# Reading a nanobody interface with a Bacteroidota RING-type protein

The target is a RING-type domain-containing protein from Bacteroidota, or possibly one domain of it.

Target sequence: MSQKFVECGQHGKQEMALICTHLAHSVSGDTPLGFHEHDEGDMGRPDAWCDQCNMVLDKAETEDELDEWFTSCDHKIVCVNCWDEVKIQNINTSDE

Starting nanobody (VHH): EVQLQASGGGLVQAGGSLRLSCAASGSNFIVLYMAWYRQSPGKERELVAKSYRIGSIVADSVKGRFTISNDAAKNTVDLQMNSLKPEDTAVYYCNARVLIAYYGGNEKENVWGQGTQVTVSS

The two are predicted to dock like this:
């Protein structure tokens, strides 16, 4: 089974990871967005999404509501190193 | 390009069981969700079950009788159909939403498999 790779402008050829569009566009120094993980076991990093996307998922019970979550996330493929950076930037917003 | 291959349909008596399987193949893609739809003559295609990477939905009409399961590492989804009724007779279609990586970005694609006939005799 071939590994899944992406060409990252900052990190070169790396394994793929999935994050929501909000995390993908987050910047260092801005207010952290939150970071929620789900691991299917098929990739080197869990899937991840921000607090806003997680609130939509928590309320979803129907196909339309799950589709809304899916549409809002608008998942992006990033490299595993970008995934690590995004996590650092977006966790521990209010915990001490 | 991503392609879907479905299998498992056929003829079965009411009360029987069938298991449909669908596999996605291609290069440099991730499956976002996989689903089974069905269509009877003269009716619109309807969702039977859908499995995202997190969470799944089974249509009310088949709840308790049909179960969807996936294997993300193999890019497969299965539909276990138990306690089949004549009204379950339809062409069943596998569907997937995929994300494809290319240089400089990624692209979403919606892919459909060939239908497979399920016929439930009374």
């Amino acid at each position: 089974m071939s590994q899944k790779f992406v060409e990252c402008g900052q990190h070169g050829k790396q394994e793929m990871a999935l994050i929501c569009t909000h995390l993908a566009h987050s910047v260092s120094g801005d207010t952290p967005l939150g970071f929620h993980e789900h691991d299917e076991g098929d990739m080197g990093r869990p899937d991840a999404w921000c607090d806003q996307c997680n609130m939509v998922l928590d309320k979803a019970e129907t196909e339309d509501e799950l589709d809304e979550w899916f549409t809002s996330c608008d998942h992006k493929i990033v490299c595993v190193n970008c995934w690590d950076e995004v996590k650092i930037q977006n966790i521990n917003t209010s915990d001490e | 390009e991503v392609q879907l291959q479905a299998s498992g349909g056929g003829l079965v008596q009411a009360g029987g069981s069938l298991r449909l399987s669908c596999a996605a193949s291609g290069s440099n893609f991730i499956v976002l969700y996989m689903a089974w739809y069905r269509q009877s003559p003269g009716k619109e295609r309807e969702l039977v079950a859908k499995s995202y990477r997190i969470g799944s939905i089974v249509a009310d009409s088949v709840k308790g009788r049909f179960t969807i399961s996936n294997d993300a590492a193999k890019n497969t989804v299965d539909l276990q159909m138990n306690s089949l009724k004549p009204e379950d007779t339809a062409v069943y279609y596998c569907n997937a939403r995929v994300l494809i990586a290319y240089y400089g970005g990624n692209e979403k694609e919606n892919v459909w498999g060939q239908g497979t006939q399920v016929t439930v005799s009374s």

Numbering is sequential along each chain, with no antibody scheme. The binder's CDR1 and CDR3 meet target strand residues including M16, L18 and I77. Its CDR2 reaches the target's acidic E40, D42 and D47, along with a largely helical surface bearing L57, E63, L66, W69 and F70.

All structures and binding effects here are computed rather than measured. Each variant is made from and compared with the baseline, the best design so far, and replacements are always in the binder.

## 1. R53E

R53 in CDR2 forms salt bridges with target D42 and D47, lies against L18 and E40, and has a backbone hydrogen bond to H38. What does reversing its charge do?

Result: Predicted affinity falls sharply, and the starting design remains the baseline. No reliable bound arrangement emerges. Glutamate is probably repelled by the acidic residues that arginine pairs with.

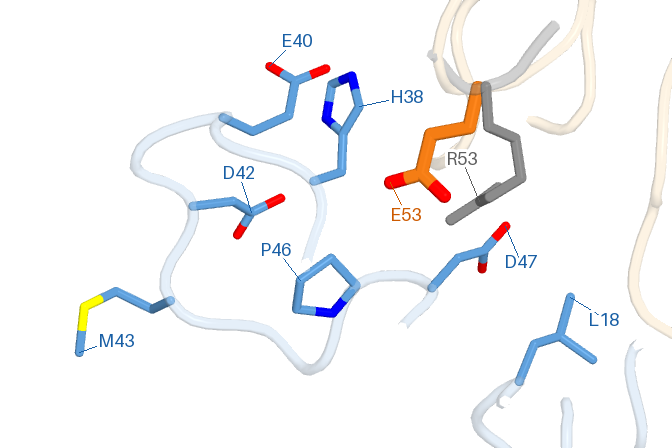
R53E near target E40, D42 and D47, with the old side chain gray, the new one orange and target residues blue. These views use one predicted model apiece and draw its polar contacts as dashes; the discussion ignores those that don't recur across predictions.

## 2. R53H/S56T

Binder R53 bridges the target's two aspartates, while S56, also in CDR2, only grazes target L66. How do histidine and threonine compare?

Result: The variant ranks worse and is set aside. H53 hydrogen-bonds to target D47, but the salt bridges disappear, and T56 makes no consistent contact. Binder I30 also loses target M43. The shorter, mostly neutral histidine is the likelier cause, though neither replacement is tested alone.

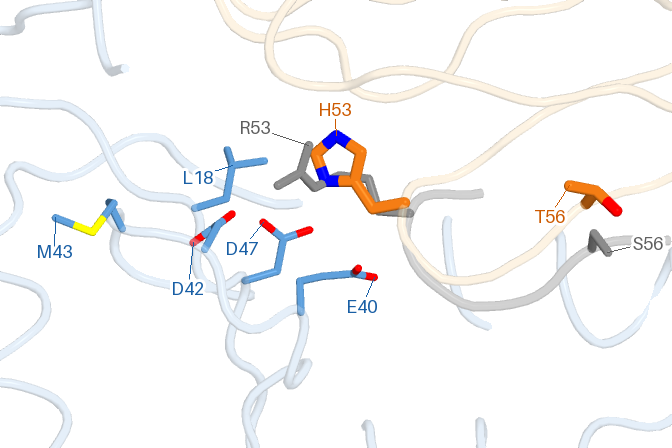
R53H/S56T with target L18, E40, D42, M43 and D47.

## 3. A101L

A101 in CDR3 rests against target M16. What follows from a larger hydrophobic side chain?

Result: Predicted affinity is about unchanged, and A101 stays. Leucine adds contact with target I77, but binder N106 loses its hydrogen bond to that residue's backbone, and binder N28 and L99 lose target M16 and K76, respectively. Gains and losses may cancel.

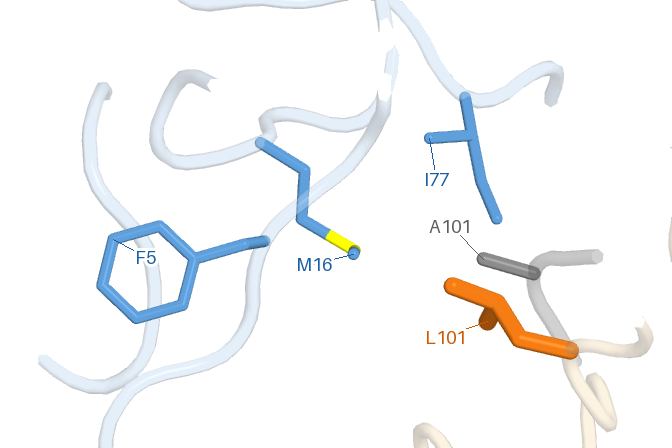
A101L beside target F5, M16 and I77.

## 4. I57F

I57 in CDR2 lies against the target's helical E63 and L66. How does phenylalanine fare here?

Result: Predicted affinity rises, and I57F enters the baseline. F57 keeps the contact with target E63 but gives up L66, so the contacts do not explain the gain.

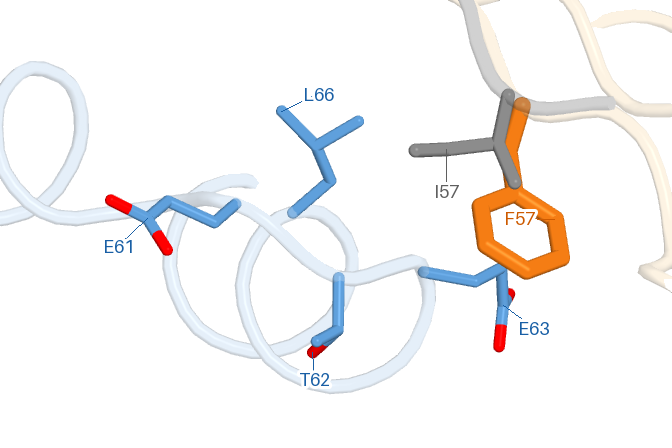
I57F with target E61, T62, E63 and L66.

## 5. L32N

In this baseline, L32 in CDR1 sits among target L18, F70 and H75. What happens with a polar side chain of similar size?

Result: The variant is less likely to bind, by the model, so L32 stays. N32 retains only target F70, which neighboring binder Y33 no longer touches. An amide probably suits this largely nonpolar patch less well.

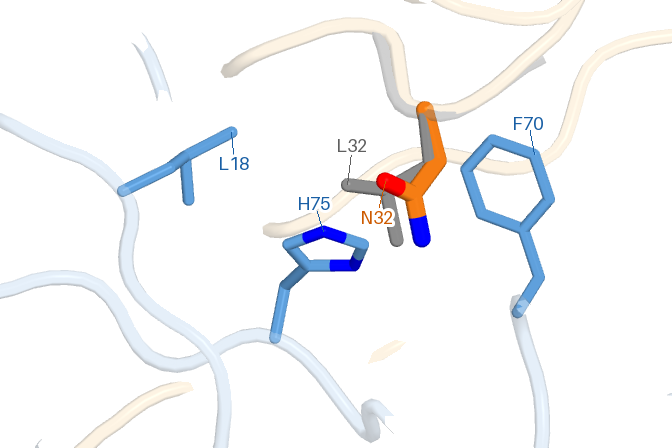
L32N beside target L18, F70 and H75.

## 6. F29V/I30N

In CDR1, F29 now just brushes target K4, while I30 contacts target M16, L18, M43 and I77. What if the first shrinks and the second turns polar?

Result: The pair is computed to be unfavorable and is dropped. V29 makes a backbone hydrogen bond to target K4, but N30 keeps only L18, and binder R53 loses its salt bridge to target D42. Lost hydrophobic packing at position 30 is a plausible cause, although the two effects cannot be separated.

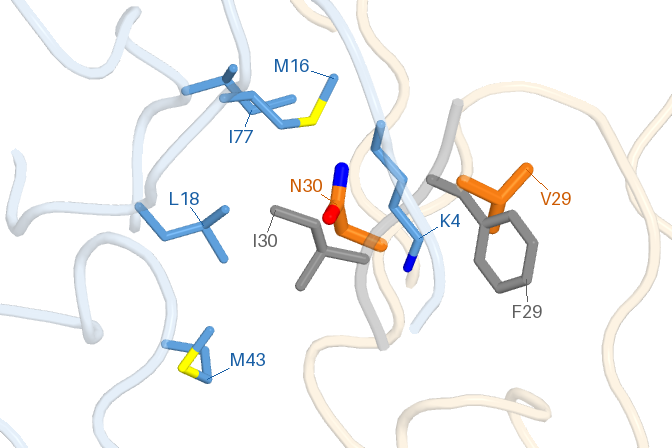
F29V/I30N with target K4, M16, L18, M43 and I77.

## 7. I54L

I54 in CDR2 nestles among target H38, W49, L57 and W69. Does moving its side-chain branch matter?

Result: Predicted affinity falls, and I54 stays. Leucine touches the same residues, but binder R53 and A72 both lose target E40. The different shape may shift the loop and disturb nearby packing.

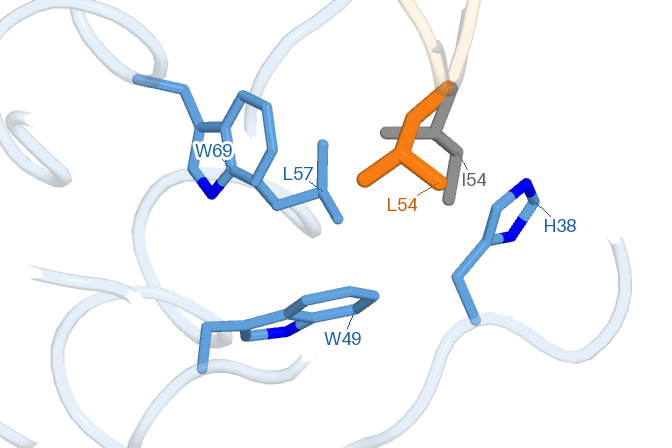
I54L among target H38, W49, L57 and W69.

## 8. I30Y/N106I

Binder I30 occupies the patch around target M16 and L18. N106 in CDR3 touches target I77 and hydrogen-bonds to its backbone. What do tyrosine and isoleucine bring?

Result: The variant ranks far worse, leaving the baseline intact. The model cannot place it on the target with confidence. Tyrosine may crowd the patch, and isoleucine's side chain cannot hydrogen-bond, so either or both could be responsible.

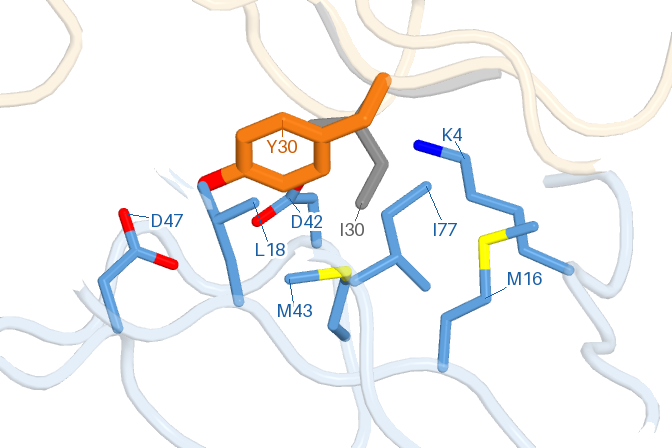
I30Y, laid onto the earlier design's pose, near target M16, L18, M43 and I77.

## 9. L32Y

Return to binder L32, against target L18, F70 and H75. How does an aromatic ring compare with leucine?

Result: Predicted affinity falls steeply, and leucine remains. Like asparagine, tyrosine keeps only target F70, while binder Y33 loses it. Since both a small amide and a large ring shed these contacts, the site probably selects for shape as well as nonpolar character.

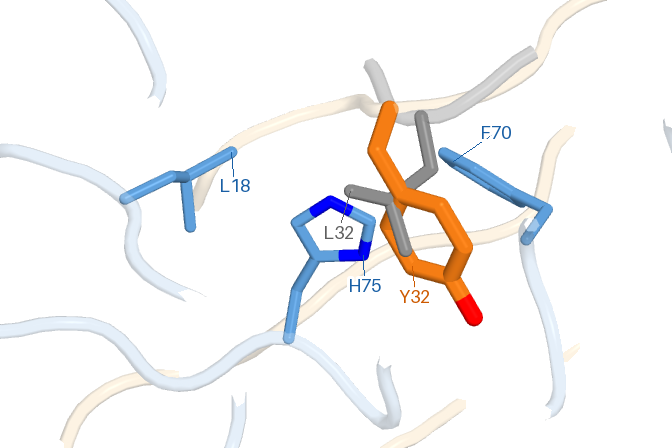
L32Y with target L18, F70 and H75.

## 10. N28F/F57I

N28 in CDR1 hydrogen-bonds to the backbone of target F5 and touches M16, while binder F57 meets target E63. What comes of adding a ring at 28 and restoring isoleucine at 57?

Result: This variant ranks worse and is not kept. F28 leans on target F5 without the hydrogen bond, and I57 regains target L66. Undoing variant 4 could account for the decline, leaving the effect of N28F uncertain.

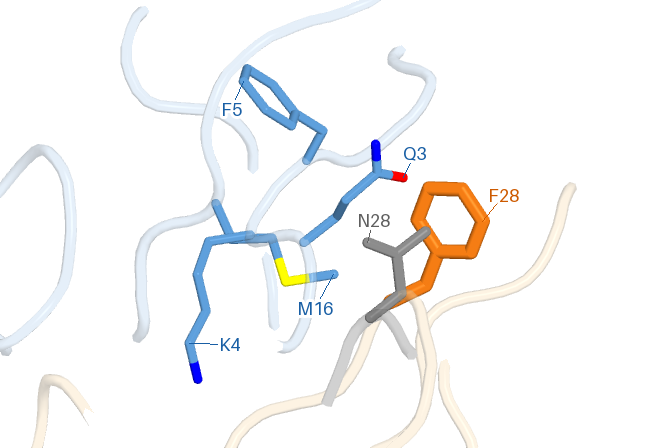
N28F beside target Q3, K4, F5 and M16.

## 11. I54L/F57Y

Binder I54 sits against target H38, W49, L57 and W69, and binder F57 against target E63. What happens when leucine at 54 is paired with tyrosine at 57?

Result: By the model, binding becomes less likely, and the baseline holds. Both positions keep their target partners. I54L alone is already computed to be unfavorable, so the decline cannot be assigned to tyrosine's hydroxyl.

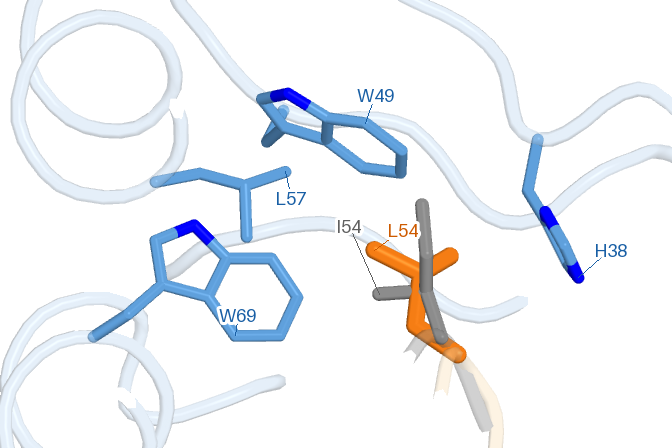
I54L in the paired variant, with target H38, W49, L57 and W69.

## 12. N106Q

Binder N106 lies against target I77 and hydrogen-bonds to its backbone. What does lengthening the side chain by one carbon do?

Result: The replacement is computed to be favorable and joins the baseline. Q106 preserves both interactions. Binder L99 loses target H75, and binder K108 comes close to the similarly charged target K76, neither an obvious benefit. The longer amide may reach the backbone with less strain, but the contacts do not establish this.

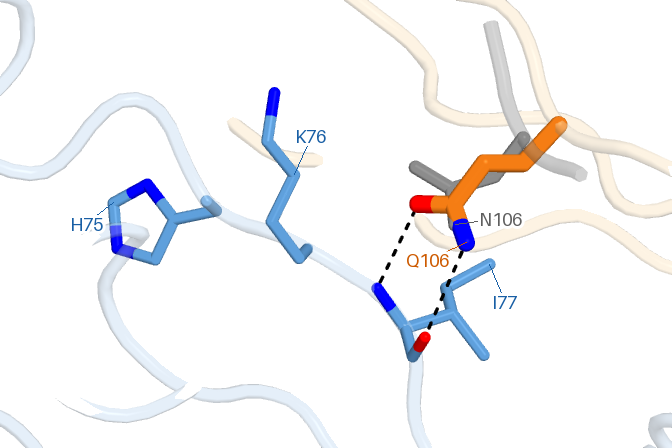
N106Q near target H75, K76 and I77.

## 13. M34F/G55A

M34 in CDR1 has no consistent contact with the target, and G55 in CDR2 only skims target L66. What is the effect of enlarging both?

Result: Predicted affinity rises, and both replacements are carried forward. F34 still lacks a steady partner on the target, while A55 lightly touches target L57 and L66. Binder Y52 gains target W69, and binder F57 loses a contact with target T62. Altered internal packing or a stiffer CDR2 may help, but neither replacement can take the credit alone.

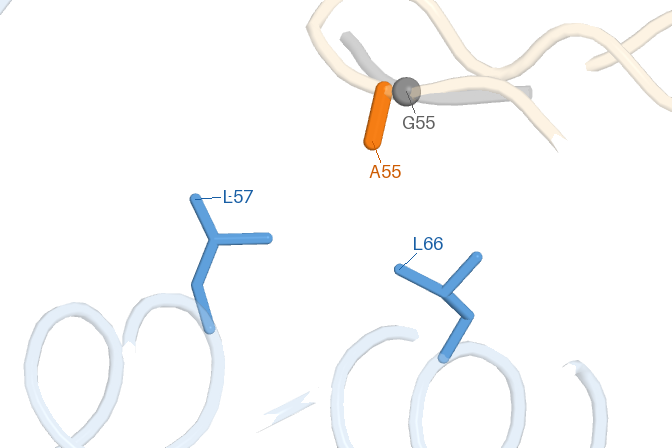
G55A beside target L57 and L66.

## 14. N28Q

Binder N28 hydrogen-bonds to the target backbone at F5 and rests on M16. What does a longer amide do here?

Result: The variant ranks about the same, so N28 stays. Glutamine reproduces both interactions, suggesting that either length fits.

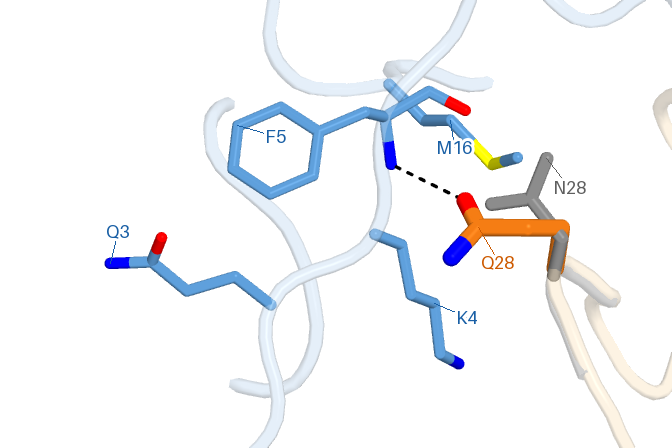
N28Q with target Q3, K4, F5 and M16.

## 15. F57V

Binder F57 lies against target E63. How does the much smaller valine compare?

Result: Predicted affinity holds roughly level, and F57 remains. V57 touches target E63 and L66, while binder K50 and A55 gain packing on those residues, respectively. These contacts may compensate for the ring, which appears dispensable in this baseline.

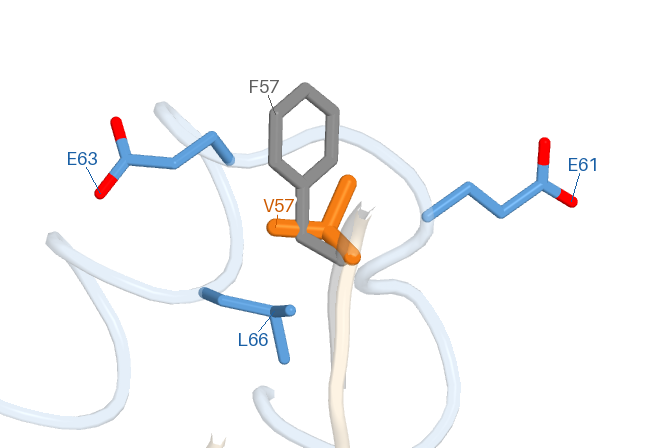
F57V near target E61, E63 and L66.

## 16. A101G

Binder A101 now makes only glancing contact with target F5, M16 and I77. What if its methyl group is removed?

Result: The replacement is computed to be about neutral and is not adopted. Glycine still brushes target M16 and I77. Together with A101L, this suggests a tolerant position at the edge of the interface.

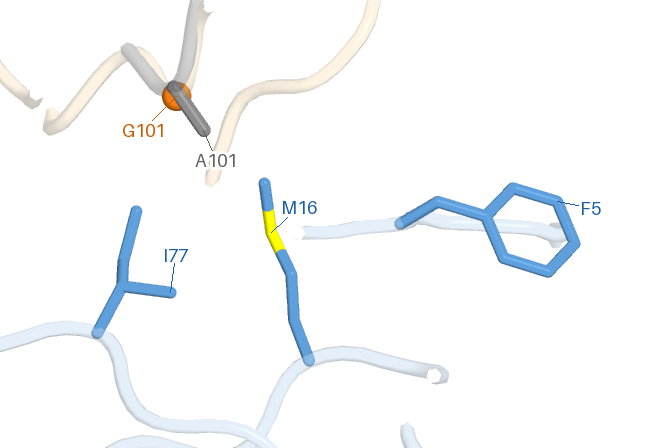
A101G beside target F5, M16 and I77.

## 17. F29Y/Y52I

Binder F29 has a backbone hydrogen bond to target K4. Y52 in CDR2 hydrogen-bonds to target E63 and lies against L66, W69 and F70. What happens with tyrosine at 29 and isoleucine at 52?

Result: The variant is far less likely to bind, by the model, and is dropped. Y29 only grazes target K4 and M16. I52 keeps target L66 and F70 but loses W69 and the hydrogen bond to E63. A new salt bridge from binder K50 to target D67 evidently does not compensate. Losing Y52's ring and hydroxyl is a likely cause, though F29Y may contribute.

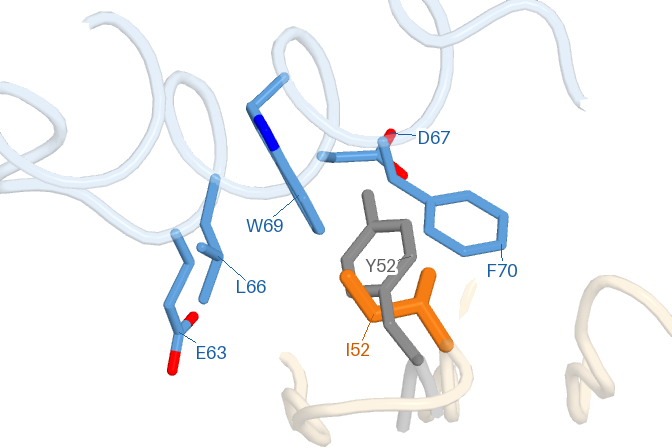
Y52I with target E63, L66, D67, W69 and F70.

## 18. R53L

Besides pairing with target D42 and D47, binder R53 presses against target L18 and E40. How does a purely hydrophobic side chain fare?

Result: Predicted affinity falls by a wide margin, and R53 stays. Leucine touches only target D47, while binder I30 loses target M43 and binder A72 loses target E40 and D42. Alongside the glutamate and histidine variants, this suggests that the acidic patch needs positive charge with long reach.

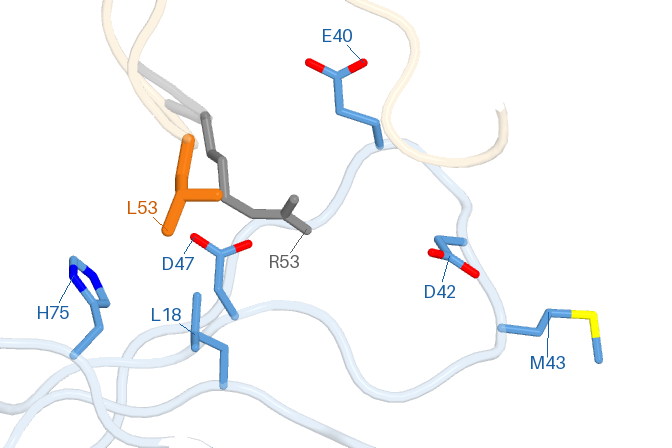
R53L near target L18, E40, D42 and D47.

## The resulting design

The best design is variant 13, which carries M34F/G55A/I57F/N106Q and ranks far better than the start in the predictions.

Final sequence: EVQLQASGGGLVQAGGSLRLSCAASGSNFIVLYFAWYRQSPGKERELVAKSYRIASFVADSVKGRFTISNDAAKNTVDLQMNSLKPEDTAVYYCNARVLIAYYGGQEKENVWGQGTQVTVSS

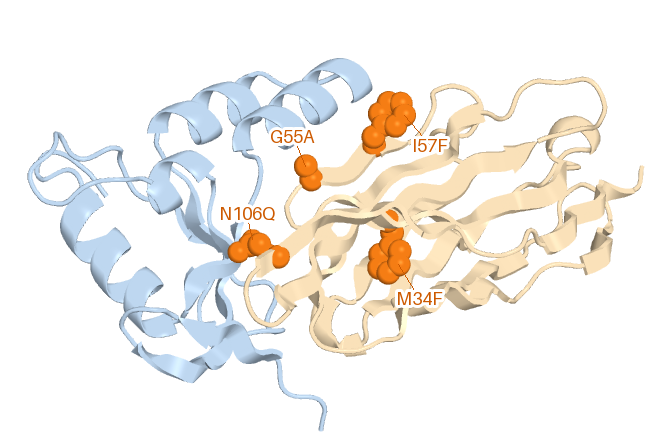
The whole final complex, with the target pale blue, the binder pale orange and the side chains of M34F/G55A/I57F/N106Q as orange spheres.

## What does this target want from a binder?

In CDR2, the predictions favor arginine at 53 to pair with target D42 and D47, and isoleucine at 54 to fit among target H38, W49, L57 and W69. In CDR1, they favor leucine at 32 against target L18, F70 and H75. Paired replacements suggest, less firmly, keeping binder I30 on the hydrophobic patch around target M16 and binder Y52 against the helical surface.

The predictions also prefer glutamine to asparagine at binder position 106, facing the backbone of target I77, and favor F34 and A55 as a pair. At binder position 57, phenylalanine ranks above isoleucine, yet valine about matches it in the final background. Position 28 accepts either amide, and 101 accepts glycine, alanine or leucine.

The modelled choices to avoid are an acidic or uncharged residue at binder position 53, asparagine or tyrosine at 32, and leucine at 54, where predicted affinity falls even though the side chain keeps the same partners.